Changes to a minibinder against a peptidyl-prolyl cis-trans isomerase

The target was a peptidyl-prolyl cis-trans isomerase.

Target sequence: MAESTRIGQESRVTLHFALKLEDGNVVDSTFDKQPASFKVGDGNLLPGFEQALFGLKAGDKRTLSILPEQGFGQPNPQNVQIMPRDQFQDMELAEGLLVIFNDAAKTELPGVVKAFDEQQVTVDFNHPLAGKTLAFEVEIIDVQPA

Starting binder sequence: NKMTREELSFYFFALGLLARQEAKSDEEFEKALEELKKEAKEKGFEGMFLFSFPNFPYKVEKLR

This is the structural model for those sequences.
Amino acid sequence: MAESTRIGQESRVTLHFALKLEDGNVVDSTFDKQPASFKVGDGNLLPGFEQALFGLKAGDKRTLSILPEQGFGQPNPQNVQIMPRDQFQDMELAEGLLVIFNDAAKTELPGVVKAFDEQQVTVDFNHPLAGKTLAFEVEIIDVQPA
Amino acid sequence: NKMTREELSFYFFALGLLARQEAKSDEEFEKALEELKKEAKEKGFEGMFLFSFPNFPYKVEKLR
């Protein structure tokens, strides 16, 4: 019986996956569509997710825990800013609105509206997944060596 | 003037959501994702392009 190839550096991997929050909310999934393929190290998957896959082989089914340090990092409280309402012109604001700031000089940072009133808007510039432990559910379909 | 890995991650996450919101078909969305992948590579960003941007609850607006 031939030995199964295990995921390592430079492996070509085909898998189904789902990425879930701790509350069970599925933020991304391939299970209802085509599986995904990548080569370890090609930049398509964050290194912490790649490291979690090391050693798995075709046929493996796992739910891997991705800590913030392996995923989207920890939030920085200094990235929550209070901004004047008039910077938003006549935009219709709502809590949870993601605003992409288009400063002609150079800023393209997105932010999520956390609160607002007639004078001020509180914007969170942290990645929405920052600080979250994620469940990375995987079904490894194929692994080819470098 | 160089964005951090975390800033790039959020930037492309937001653009992916915008692309999903504006796409009129799965094909149009897939084309938009491929263009974002090219832009990310040009900016030296690696990561997150296995993940699509499904029913994330954020509405996206660009500020002029």

All structures and binding outcomes here were computed, with no measurements behind them.

In trial 1, swapping Met48Trp + Leu50Thr + Lys62Val into the starting binder left predicted binding about the same. In the binder's loop, Trp48 only grazed target Leu46, where methionine had rested, and Thr50 met target Phe72 instead of Phe38. On the binder's strand, Val62 loosened its contact with target Ile100, while nearby Leu63 gained a backbone hydrogen bond to target Asn102. The starting design remained the current lead.

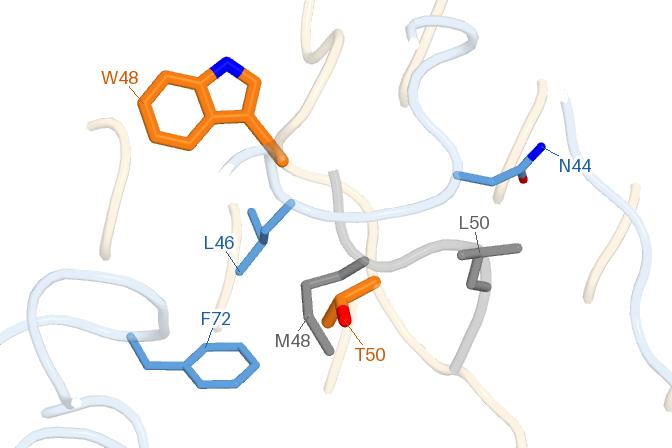
Met48Trp + Leu50Thr near target Asn44, Leu46 and Phe72, with old side chains gray (overlaid on the new pose), new ones orange and target residues blue. Here and below, any dashes link polar atoms that lie close in one sampled model; the text counts only contacts that most of the models share.

With Glu61Lys in trial 2, the binder was predicted to bind more tightly. This strand position kept its backbone hydrogen bonds to target Leu98 and Ile100 and still lay against Met91 and Leu97. Lysine added a hydrogen bond to the backbone of target Glu92. Its amine can donate to a carbonyl, as glutamate's carboxylate cannot, which may explain the gain. This variant became the current lead.

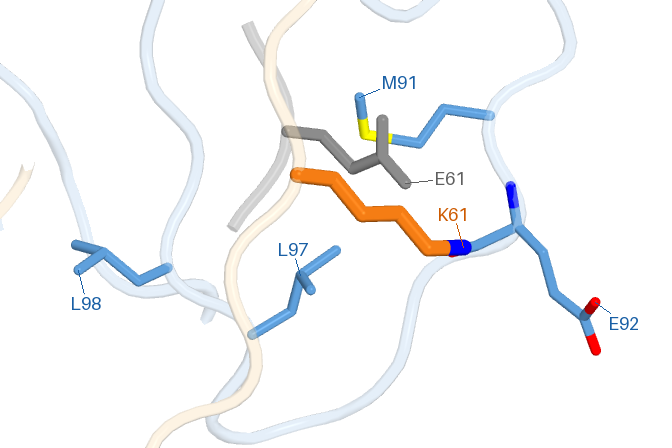
Glu61Lys with target Met91, Glu92, Leu97 and Leu98.

Trial 3 made Phe13His, and the predicted consequence was a large loss of binding. Phe13, on the binder's first helix, had rested against target His127 and Pro128; histidine only brushed Pro128. The binder's loop also lost contacts with target Asn44, Leu46 and Phe72. The smaller, more polar ring probably covered this patch poorly. The change was dropped.

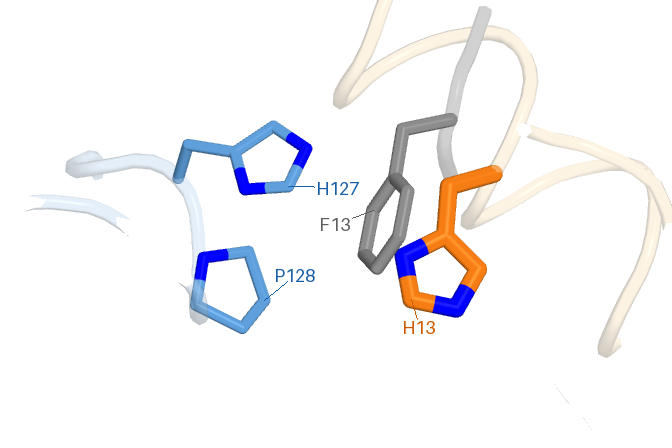
Phe13His beside target His127 and Pro128.

With Leu63Trp in trial 4, the binder's predicted binding ranked alongside the current lead's. Near the end of the binder, tryptophan still touched target Met91 and Phe101, but traded Phe88 for Gln87 and lost the backbone bond to Asn102. The site seemed to accept extra bulk without rewarding it, and leucine stayed.

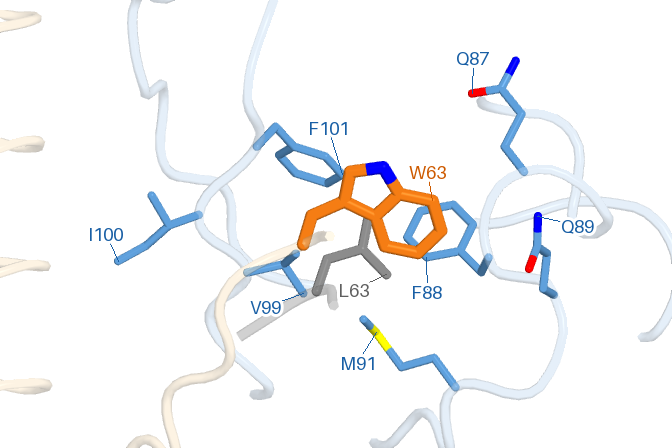
Leu63Trp among target Gln87, Phe88, Met91 and Phe101.

Once Lys59Val was introduced in trial 5, binding was expected to decrease. Valine kept the strand's backbone bond to target Leu98 and added contact with Leu97, so the local contacts did not explain the result. Farther away, binder Leu50 lost its backbone bond to target Asn44, and binder Phe51 left target Leu45 and Phe136. Lysine was retained.

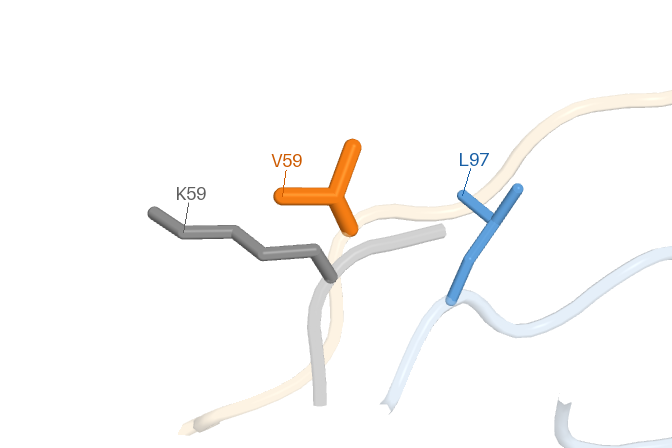
Lys59Val next to target Leu97.

Swapped into the current lead in trial 6, Ser52Arg + Asn55Val + Lys59Trp impaired predicted binding. Arg52 kept its backbone bond to target Asp28, and Trp59 its bond to target Leu98. Val55, in the binder's loop, still touched target Val27 but lost the backbone bond to it. That loss may have mattered, as may replacing Lys59 again, but the effects could not be separated. The set was discarded.

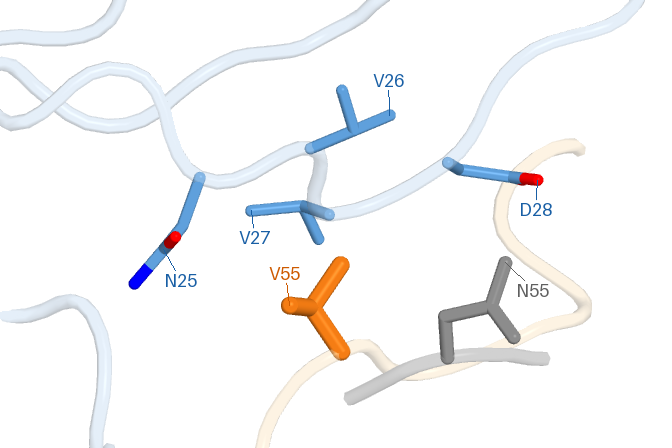
Asn55Val along target Asn25, Val26, Val27 and Asp28.

With Phe49Met + Phe51Glu + Leu63Ile in trial 7, the modelled binder held the target less tightly. Binder Phe51 had sat among target Phe17, Leu19, Leu45, Phe49 and Phe136; glutamate kept only Phe17 of these and shifted toward Thr30 and Ala36. Met49 lost the backbone bond to target Asn44, while Ile63 kept leucine's hydrophobic neighbors. Putting a charge in an oily pocket was a plausible cause, though not an isolated one. The current lead stood.

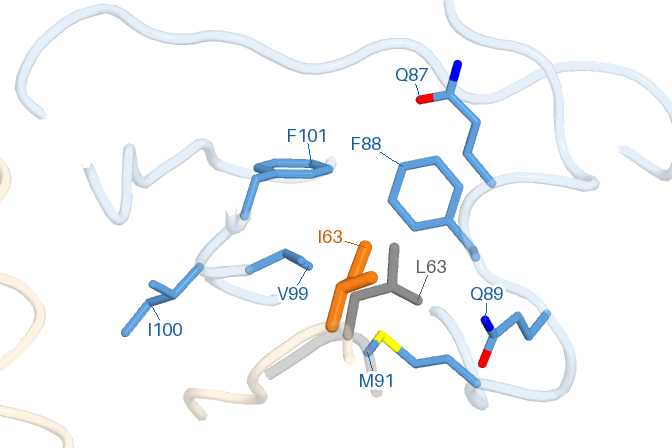
Leu63Ile among target Phe88, Met91, Val99 and Phe101.

Trial 8 made Arg64Leu, with no real difference in predicted binding. The binder's last residue bonded to target Asn102 through its backbone in both versions, so the side chain seemed to matter little. Arginine stayed.

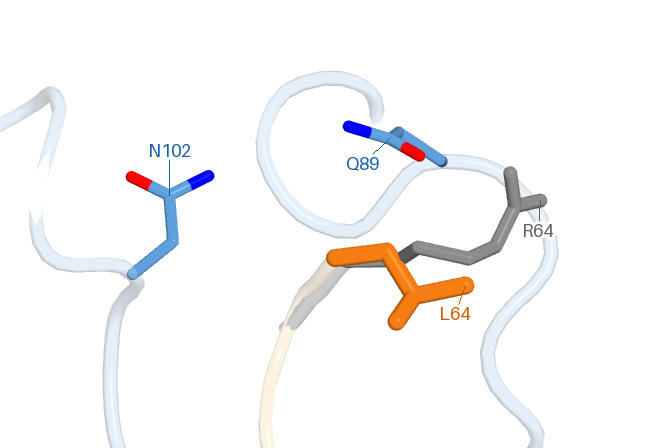
Arg64Leu near target Gln89 and Asn102.

With Phe49Thr in trial 9, the binder was predicted to rank level with the current lead. Threonine preserved the loop's backbone bond to target Asn44 and added another hydrogen bond to that residue. The aromatic ring appeared dispensable, but the extra bond brought no clear benefit, and the change was not kept.

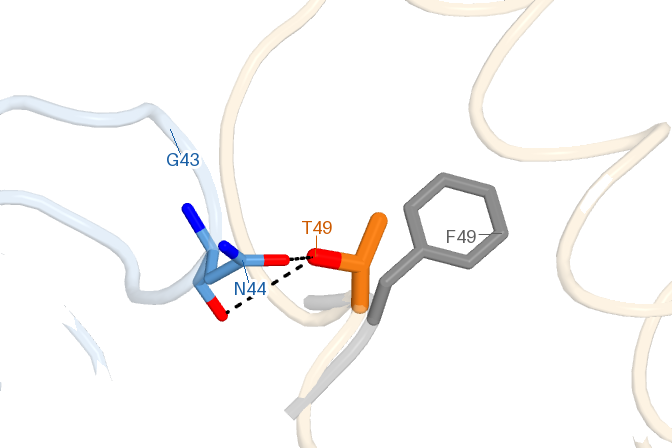
Phe49Thr beside target Gly43 and Asn44.

Once Glu7Leu + Phe10Leu + Phe13Tyr was introduced in trial 10, expected binding fell sharply. The complex could not be placed reliably, so the new contacts were unknown. All three positions lay on the binder's first helix, where Glu7 had touched target Leu109, Phe10 had nestled among target Leu98, Pro110, Gly111 and Phe125 through Pro128, and Phe13 had covered target His127 and Pro128. Altering both rings may have unseated the helix. The set was dropped.

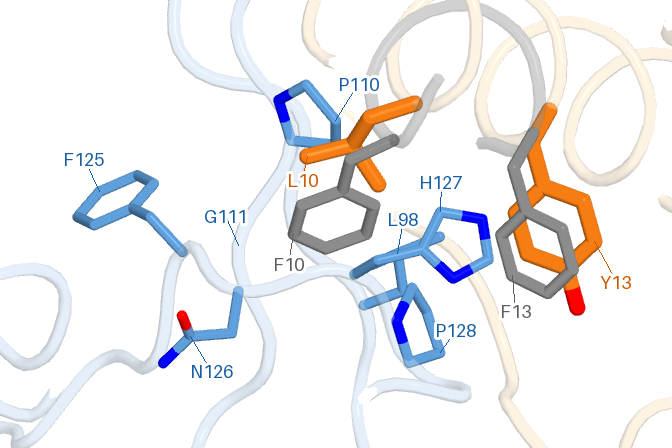
Phe10Leu + Phe13Tyr with target Leu98, Pro110, Gly111 and Phe125 through Pro128.

Swapped in for trial 11, Met3Leu + Phe10Trp + Phe56Tyr greatly impaired predicted binding. Leu3 leaned on target Thr107 and Leu109, and Trp10 stayed in its pocket, adding hydrogen bonds to the backbone of target Pro110, Phe125 and Asn126. Tyr56, however, left target Leu21, Val27, Pro128 and Leu129 for Leu98, and the binder's loop lost contacts around target Leu46 and Phe72. The larger rings may have displaced the binder despite the new bonds. None of these changes was kept.

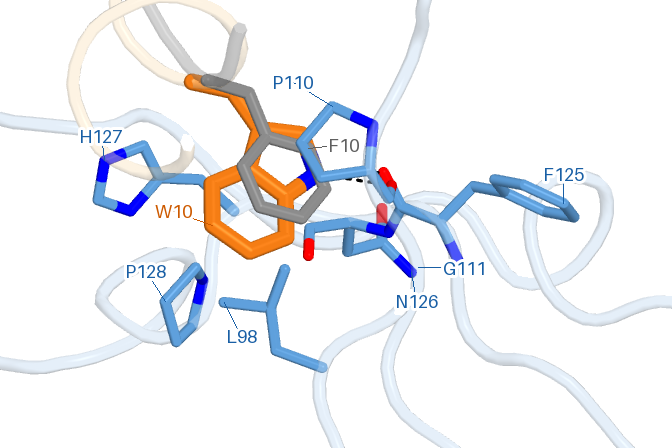
Phe10Trp among target Leu98, Pro110, Phe125, Asn126, His127 and Pro128.

With Ala14Glu + Pro57Ala + Tyr58Phe in trial 12, the binder was predicted to bind far less tightly, and no dependable complex emerged. Helix residue Ala14 had fitted against target Leu98, Ile100 and Pro110, a hydrophobic spot likely to resist a longer, charged side chain. In the binder's loop, Pro57 had only skimmed target Asn25 and Val27, while Tyr58 had lain against target Leu98, Val112 and Pro128. Any of the three could have contributed, and all were discarded.

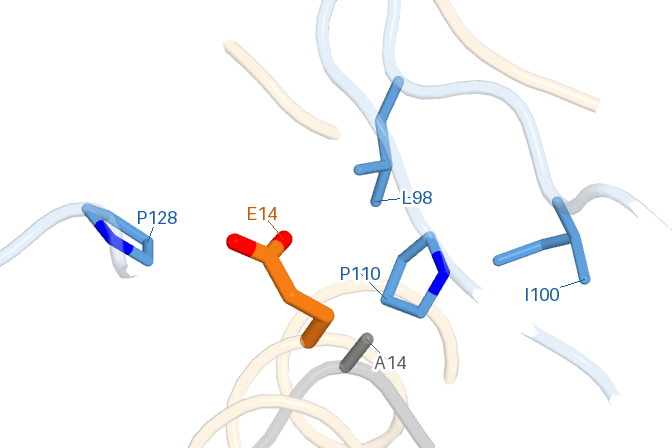
Ala14Glu facing target Leu98, Ile100, Pro110 and Pro128.

Trial 13 made Ser9Leu + Lys37Arg + Pro54Ala, and the predicted consequence was a gain in binding. Ser9 had hardly reached the target, whereas leucine extended from the first helix onto target Leu46 and Phe72. Arg37, on the second helix, formed a hydrogen bond to target Asn44 where lysine had made no lasting contact. Ala54 gave up proline's contact with target Asp28. The added hydrophobic cover and hydrogen bond could each have helped, and all three changes entered the current lead together.

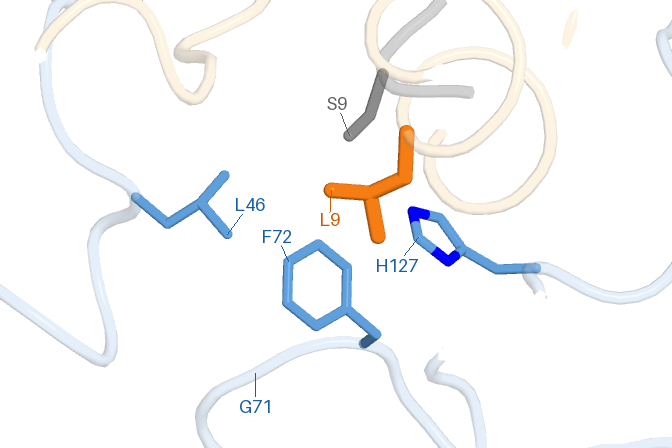
Ser9Leu near target Leu46, Gly71, Phe72 and His127.

With Asp26Glu in trial 14, predicted binding ranked beside that of the current lead. Neither side chain at this position on the binder's second helix made lasting contact with the target, consistent with the lack of effect. Aspartate stayed.

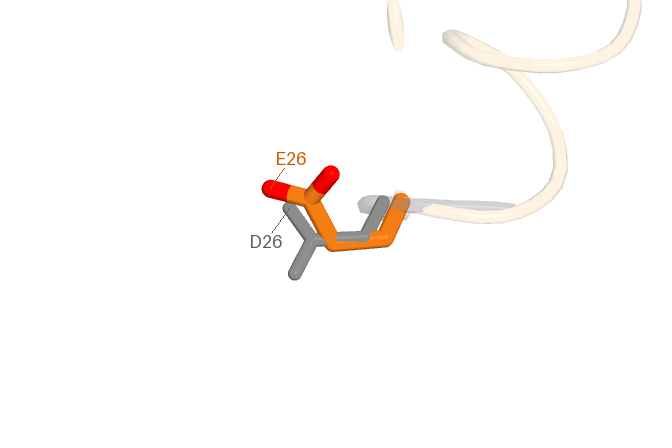
Asp26Glu, with no target residue close enough to be drawn.

Once Leu9Ser + Phe10Ala + Glu46Asp was introduced in trial 15, binding was expected to decline. Ser9 exchanged contact with target Leu46 and Phe72 for a hydrogen bond to His127. Ala10 reached only target Pro110 and His127, and the shorter Asp46 withdrew from target Gly43 and Pro47. Binder Arg37 also lost its bond to target Asn44. Reduced hydrophobic burial was a likely contributor, and the current lead was unchanged.

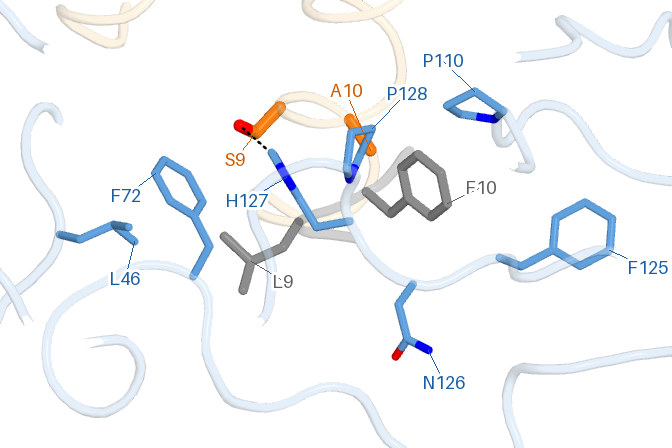
Phe10Ala + Leu9Ser with target Leu46, Phe72, Pro110, His127 and Pro128.

Swapped into the current lead in trial 16, Arg64Leu did not appreciably alter predicted binding. Arginine had only grazed target Gln89 and Asn102, and leucine made a backbone bond to Gln89. As before, this terminal side chain seemed unimportant, and the change was left out.

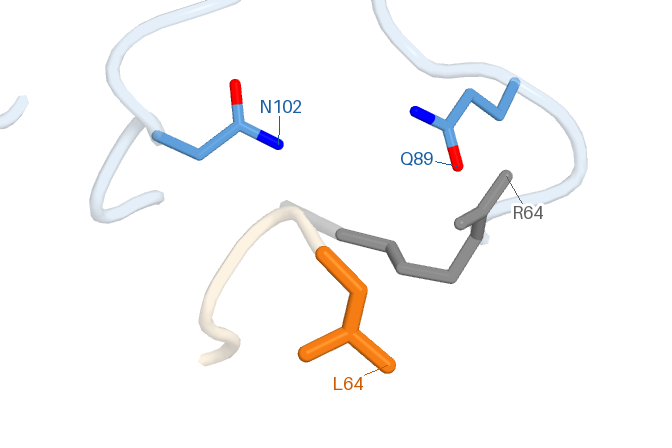
Arg64Leu beside target Gln89 and Asn102.

With Leu9Ala + Phe56Glu + Tyr58Val in trial 17, the modelled binder bound much less tightly. Ala9 kept target Phe72 but lost Leu46. Glu56 abandoned target Leu19, Val27 and Leu129, and Val58 kept target Leu98 but lost Pro128 and Leu129. Each change uncovered hydrophobic surface, and together these losses probably accounted for the drop. The set was not kept.

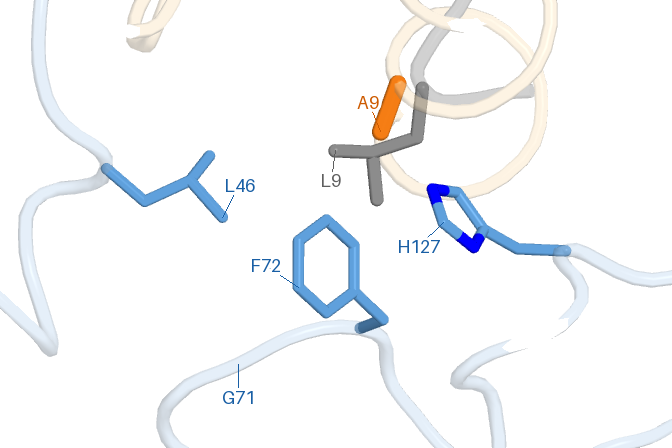
Leu9Ala near target Leu46, Gly71, Phe72 and His127.

Trial 18 made Glu46Asp + Phe49Val + Leu63Asp, with a predicted loss of binding. Asp46 kept target Gly43 but lost Pro47, while Val49 preserved the contacts with target Asn44. Asp63 still touched target Phe101 and gained a backbone bond to Asn102, but lost Phe88 and Met91. A carboxylate probably suited that hydrophobic patch poorly, although its share of the effect was not isolated. The current lead stood.

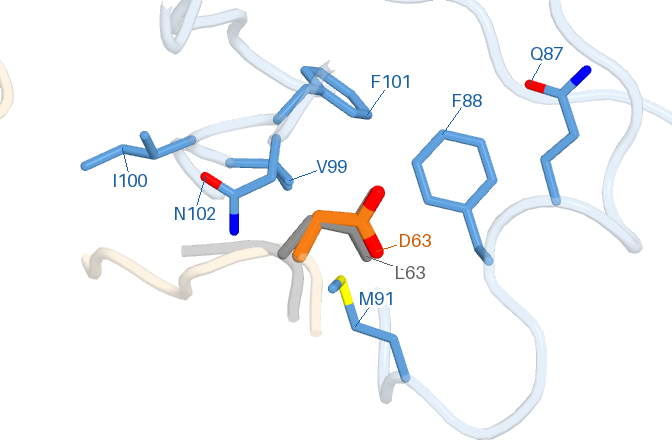
Leu63Asp among target Phe88, Met91, Ile100, Phe101 and Asn102.

The best design overall came from trial 13 and carried Ser9Leu + Lys37Arg + Pro54Ala + Glu61Lys. It was predicted to bind far better than the starting binder, with a confidently modelled interface.

Final binder sequence: NKMTREELLFYFFALGLLARQEAKSDEEFEKALEELRKEAKEKGFEGMFLFSFANFPYKVKKLR

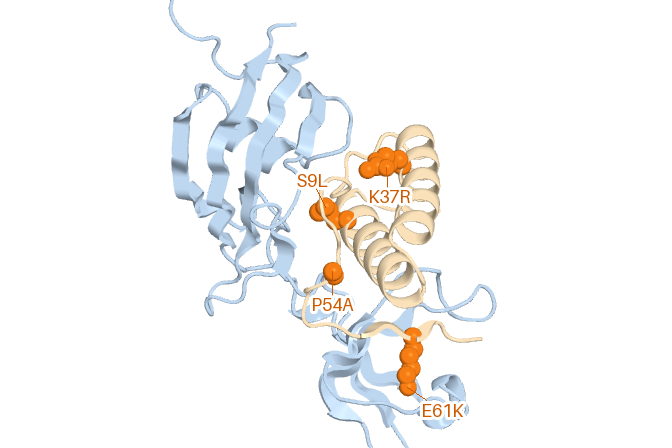
The final complex, with the target pale blue, the binder pale orange and side chains that differ from the start as orange spheres.

The predictions favored a binder whose first helix covered the target's hydrophobic patches: Phe10 between target Pro110 and the Phe125 to Pro128 stretch, Phe13 against target His127 and Pro128, small Ala14 against target Ile100 and Pro110, and Leu9 over target Leu46 and Phe72. In the binder's loop, they favored Phe51 in the pocket around target Phe17, Leu19 and Leu45, with Phe56 and Tyr58 beside target Leu129. Of these positions, only Phe13 was tested alone.

They also favored a loop backbone bonded to target Gly43, Asn44 and Asp28, with binder Arg37 reaching target Asn44, and a strand paired with target Leu98 and Ile100. That strand did best with lysine at 59 and 61, the latter reaching the backbone of target Glu92, followed by a hydrophobic residue at 63. Binder positions 26, 49 and 64 tolerated the single changes tried. The predictions argued against histidine at binder position 13, valine at 59, and combinations that resized Phe10 or put acidic side chains at 14, 51, 56 or 63. Extra hydrogen bonds did not reliably improve predicted binding, especially when hydrophobic contacts were lost alongside them.